Editing a minibinder against an ATP synthase subunit

The starting design is a 94-residue minibinder whose three helices and a long loop lie against the strands of its target, an ATP synthase F1 complex delta/epsilon subunit N-terminal domain-containing protein from Eubacteriales. All structures and binding outcomes here are computed, not measured.

Target sequence: MGEIKASVLGFKEGLQAFEHVELVRIVSDKYNLLILKDYMPVLGEIHGKVEIVLEDGDRTETYEEIDGFFIHRNNEFELLITEDDYVE

Starting binder: MVDRIVRFFSNLLERLSKLGDKNPSLFVRELFAHFDRMTELFEDEFGEYIDSDDGPGYVQVAGVPPGDDSSRELLRELRDAFAEVRELIEEYLQ

Modelled complex:
């Protein structure tokens, strides 16, 4: 059972909210991070990929090659995508 | 990190101002709400760390080794950036 709630905001998809997330995997240029249930509070920049793995494990929402900022605490993951492939 | 967040919101608000629309779309309202939630999470979790000399190990800046010196300065800069963005949003909504 996934206990993480995730929210992702970007120009292409708008706000996407995910419930029952099992984990969030971040593969960034300077670090890799796996956020599981009850992970400690953490924030950071992302220059790379974010994978949101949903409860059944069969669905993964992937954000490739993004520039973003995230904050996580108490199983709530919030991501702001500050640059994706959006061209004005 | 900090400059990028401020730049993102400044650019967005400039585009919205060019459109002359003082009644922001649903997307813009959701963006502002998401930002407010991010600042709430930040203040709830990192505010005590920024103001405390305890040197808590219970918070983490991704890609930065655990420690209180450089992390605190980064978090203070981030708090200032969030305040600046909030002011920009408030100006836009008036």
């Amino acid at each position: 059972m996934g206990e993480i709630k995730a929210s992702v905001l970007g120009f292409k998809e708008g706000l996407q909210a995910f419930e029952h997330v099992e984990l969030v995997r971040i593969v960034s240029d300077k670090y890799n991070l796996l956020i599981l249930k009850d992970y400690m509070p953490v924030l950071g920049e992302i220059h790379g990929k974010v994978e949101i793995v949903l409860e059944d494990g069969d669905r993964t929402e992937t954000y490739e090659e993004i520039d973003g900022f995230f904050i996580h605490r108490n199983n709530e993951f919030e991501l702001l995508i500050t640059e994706d492939d959006y061209v004005e | 990190m900090v400059d990028r967040i401020v730049r993102f919101f400044s650019n967005l608000l400039e585009r919205l101002s060019k459109l002359g629309d003082k009644n922001p779309s649903l997307f813009v309202r959701e963006l502002f709400a998401h930002f407010d939630r991010m600042t709430e999470l930040f203040e709830d979790e990192f505010g005590e760390y920024i103001d405390s000399d305890d040197g808590p190990g219970y918070v983490q800046v991704a890609g930065v080794p655990p420690g209180d010196d450089s992390s605190r300065e980064l978090l203070r800069e981030l708090r200032d950036a969030f305040a600046e963005v909030r002011e920009l949003i408030e100006e836009y909504l008036q």

The binder's second helix runs along much of the interface, setting Leu31, Met38, Phe42 and Phe46 on hydrophobic target residues, including Leu9, Leu43, Phe69, Ile71 and Leu80. It also meets a charged patch formed by target Arg73, Glu76 and Glu78. The other helices add hydrophobic contacts, and the loop forms backbone hydrogen bonds with the target. Each mutant is compared with the baseline, the best design so far, and only improvements are carried forward.

Once L74M is introduced in the third helix, the predicted interaction stays about the same. Neither leucine nor methionine makes steady contact with the target here, so the swap probably has little to act on.

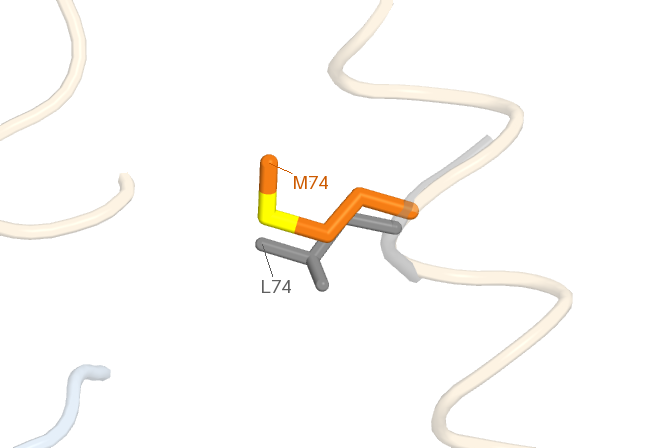
L74M has no target residue near enough to draw; close-ups show the old side chain in gray, the new one in orange and any target residues in blue. In every panel, a dashed line is a polar contact in that particular model; the text goes by what most predictions agree on, which may be fewer bonds.

E30L, in the second helix, leaves the design an equally good binder in the prediction. Glutamate rests against target Leu15, whereas leucine finds no lasting partner. A hydrophobic neighbor does not guarantee that a hydrophobic replacement will reach it.

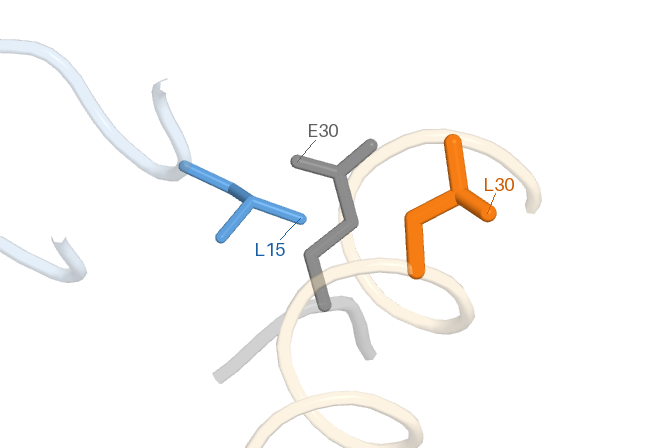
E30L beside target Leu15.

Next comes L41I, also in the second helix, and predicted binding improves. Leucine touches target Arg73 and Glu78; isoleucine keeps both and adds Ile71. Its different branching may fit better where the hydrophobic surface meets the charged patch. Binder Met38 also gains contact with target Glu78, though binder Glu45 loses its salt bridge to Arg73. This mutant becomes the baseline.

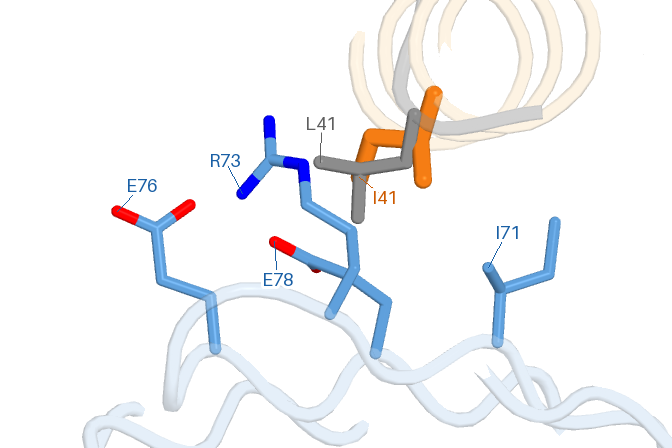
L41I with target Ile71, Arg73, Glu76 and Glu78.

Applied to the new baseline, I41M is predicted to be about neutral. Methionine meets target Ile71, Arg73 and Glu78 just as isoleucine does, suggesting that a nonpolar side chain reaching Ile71 matters more than branching itself. Isoleucine stays.

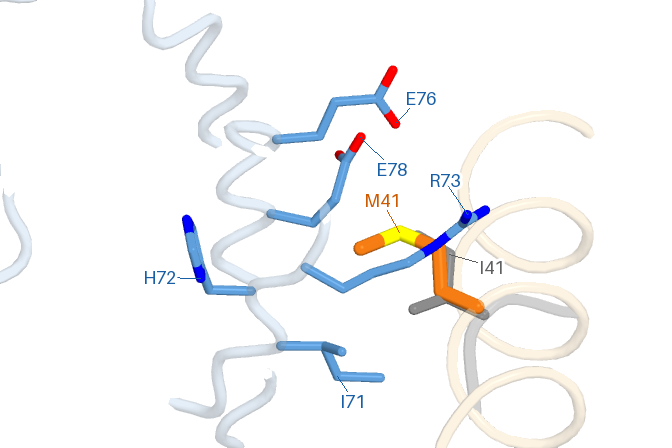
I41M with target Ile71, His72, Arg73, Glu76 and Glu78.

With L31M in the second helix, the modelled interaction is essentially unaltered. Leucine sits on target Leu9, and methionine extends that contact to Phe11. Binder His34 meanwhile stops packing against target Ser7 and Glu78, which may offset the gain.

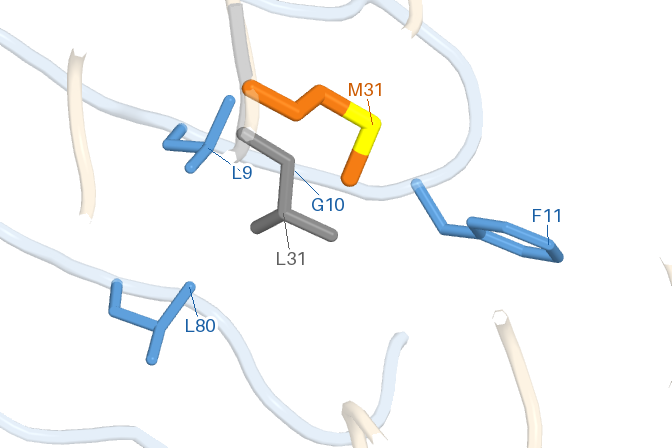
L31M among target Leu9, Gly10, Phe11 and Leu80.

L31F leaves the binder about as strong as before in the prediction. The ring keeps leucine's contact with target Leu9 and adds Gly10 and Leu80, while binder His34 slips off target Ser7. There seems to be room for more bulk, but no reward for it.

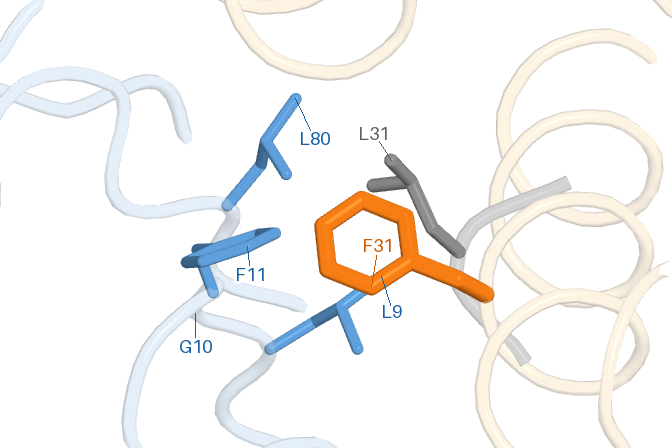
L31F among target Leu9, Gly10, Phe11 and Leu80.

For L31V, the result is that predicted binding holds. The smaller valine still reaches target Leu9. Elsewhere, gains and losses may balance: binder Phe8 picks up target Leu9 and binder Asp44 forms a salt bridge with Arg73, for example, while binder His34 and Ile41 lose packing against Glu78. The baseline keeps leucine.

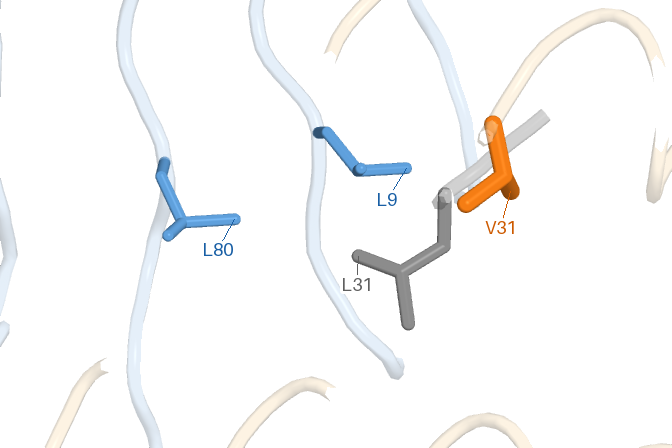
L31V with target Leu9 and Leu80.

Applied to the baseline, L75E disfavors predicted binding. Leucine in the third helix lies against target Leu43, and glutamate holds no steady contact. A charged group is a poor partner for a hydrocarbon side chain, which probably explains the loss.

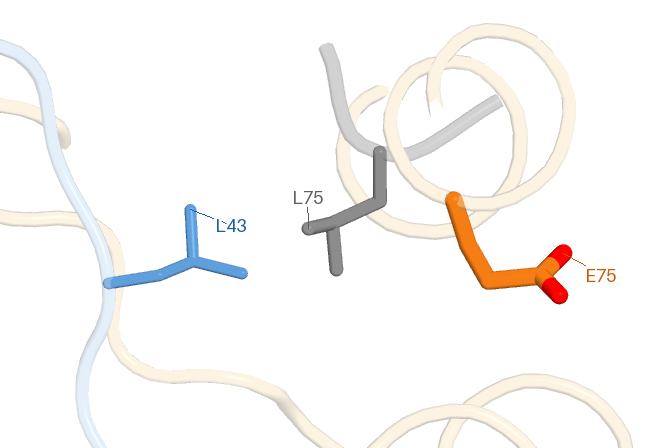
L75E next to target Leu43.

Once R4Y is made in the first helix, the computed interaction barely changes. Arginine forms a salt bridge with target Glu45 and leans on His47. Tyrosine gives up the bridge, keeps His47 and adds Thr82, apparently an even trade.

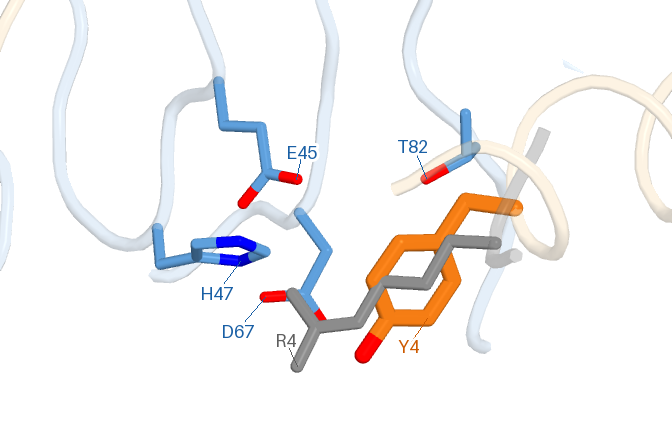
R4Y with target Glu45, His47, Asp67 and Thr82.

R15K, further along that helix, yields a binder of similar predicted strength. Arginine only grazes Asp85 and Val87 in the target's tail, while lysine settles against Val87. Both side chains are long and positively charged, so the tail may see little difference.

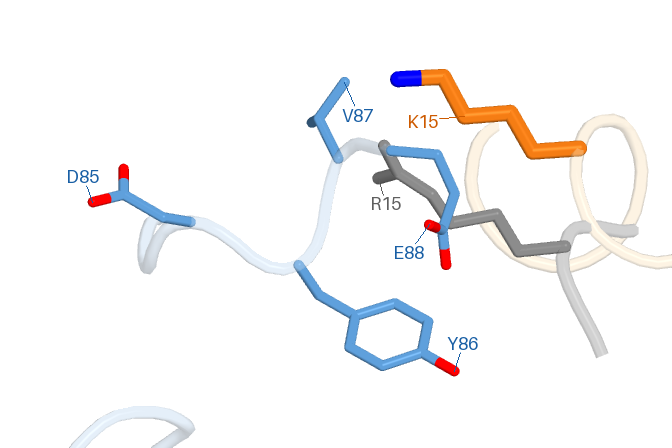
R15K alongside target Asp85, Tyr86, Val87 and Glu88.

The next edit is H34K, in the second helix, and predicted binding improves greatly. Histidine lies against target Ser7, Leu9 and Glu78 and hydrogen bonds to the backbone of Leu79. Lysine packs along Leu9 and Leu79, hydrogen bonds to both the side chain and backbone of Ser7, and forms a salt bridge with Glu78.

Lysine seems to suit the mixed chemistry of this site, offering a carbon chain to the leucines and a charged tip to the polar groups. Among other shifts, binder Leu31 reaches target Leu80 and binder Glu45 regains its salt bridge with Arg73. H34K joins L41I in the baseline.

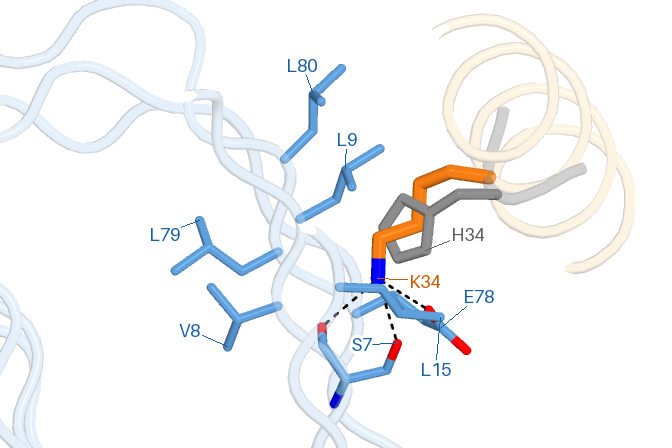
H34K with target residues including Ser7, Leu9, Glu78 and Leu79.

On this baseline, I41K strongly disfavors predicted binding. Lysine keeps isoleucine's contacts with target Ile71 and Arg73 and even adds salt bridges to Glu76 and Glu78. However, binder Arg37 loses its own bridge to Glu76, and binder Phe42 leaves Ile71. The contacts alone do not explain so large a drop. The new charge may compete for acidic partners and be costly to bury beside Ile71 and the positive Arg73.

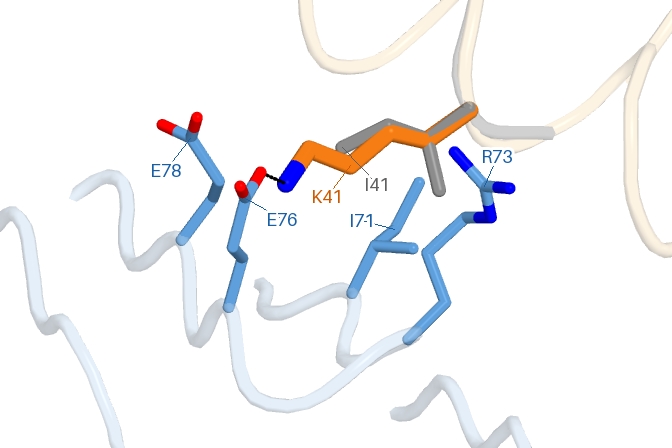
I41K with target Ile71, Arg73, Glu76 and Glu78.

Once F27M is introduced early in the second helix, the predicted interaction strengthens. Phenylalanine covers target Leu9, Gly10 and Phe11, whereas the flexible methionine meets Gly14 and Tyr86. Binder Phe8 also trades target Phe11 for Glu83 and Tyr86, and binder Arg15 hydrogen bonds to the backbone of Asp84. Closer engagement of the target's tail plausibly outweighs the losses, which include contacts at binder Met1. F27M is carried forward.

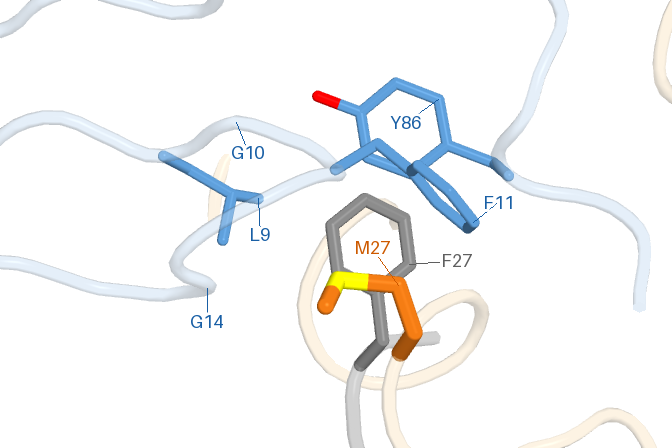
F27M with target Leu9, Gly10, Phe11, Gly14 and Tyr86.

N23R leaves the design an equally good binder by prediction. In this loop between the first two helices, neither asparagine nor arginine holds on to the target. Binder Leu12 gains contact with target Tyr86, to no evident benefit.

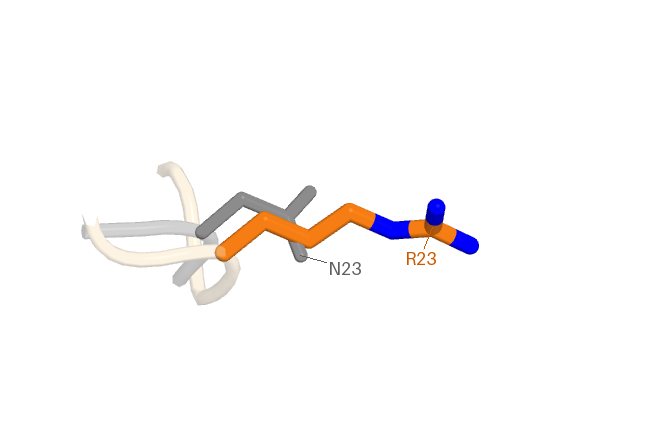
N23R, with no target residue close enough to draw.

L31V returns on the current baseline, and this time predicted binding worsens. Leucine now touches target Leu80 and Tyr86 as well as Leu9, but valine reaches only Leu9. Binder Phe8 also loses target Glu83 and Tyr86, and binder Arg15 loses its hydrogen bond to Asp84. The same edit was neutral earlier, so leucine's extra length appears to matter once it helps seat the target's tail. Leucine stays.

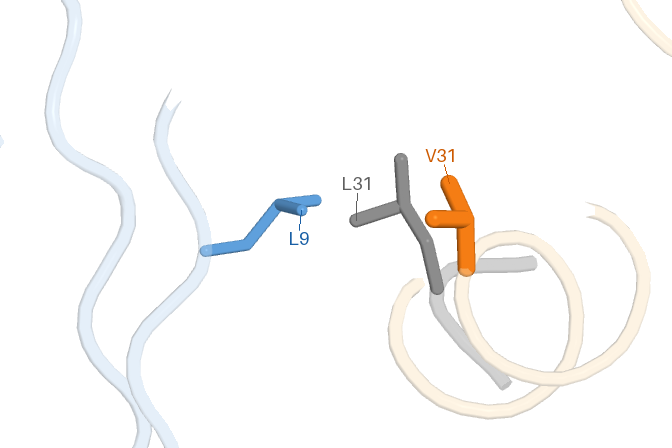
L31V with target Leu9, the old binder laid onto the new pose.

Applied to the baseline, S71A in the third helix strongly disfavors predicted binding. Neither serine nor alanine has a steady target contact, and binder Lys34 losing touch with target Leu80 hardly explains the size of the effect. The serine hydroxyl might support the binder's own structure where the loop meets the helix, but that is conjecture.

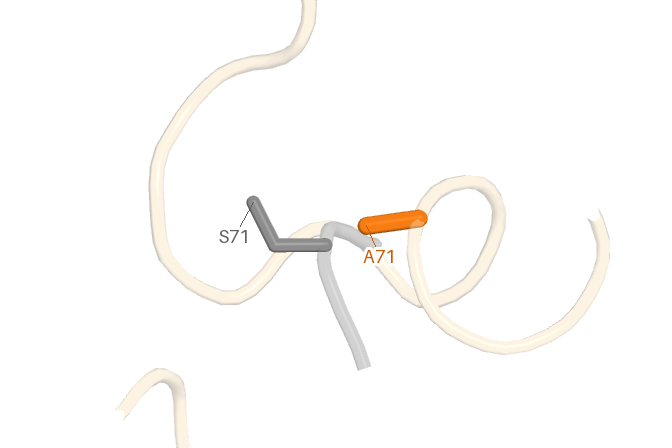
S71A, with no target residue close enough to draw.

The best design combines L41I, H34K and F27M. It is predicted to bind far better than the starting design, and its interface is modelled with confidence.

Final binder: MVDRIVRFFSNLLERLSKLGDKNPSLMVRELFAKFDRMTEIFEDEFGEYIDSDDGPGYVQVAGVPPGDDSSRELLRELRDAFAEVRELIEEYLQ

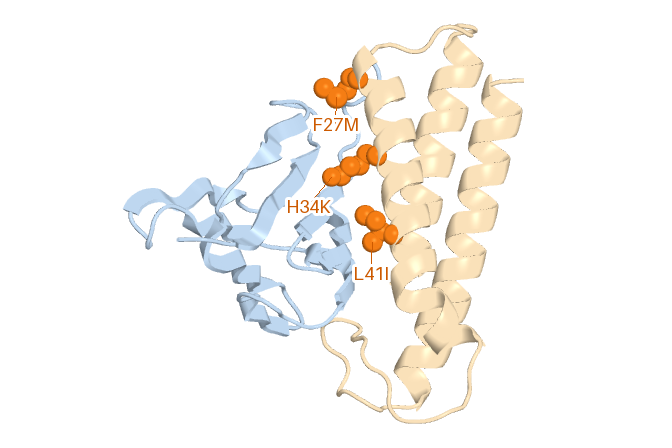
The final complex, with the target in pale blue, the binder in pale orange and the side chains changed by F27M, H34K and L41I as orange spheres.

For this target, the predictions favor a broad hydrophobic face. Binder Ile5, Phe9, Met38, Phe42, Phe46, Leu75, Leu78 and Phe82 cover the surface around target Leu43, Phe69 and Leu80, while binder Gln60 and Ala62 pair with the target's backbone. Of these, only Leu75 was edited, so the case for the others rests on the modelled structure.

Along the binder's second helix, the predictions favor lysine at 34 to engage target Ser7 and Glu78, and isoleucine or methionine at 41 to reach target Ile71. Methionine at 27, supported by leucine at 31, suits target Tyr86 and the tail around it. They argue against glutamate at binder position 75, lysine at 41 despite its salt bridges, valine at 31 once the tail is engaged, and alanine in place of Ser71, even though that serine makes no steady contact with the target.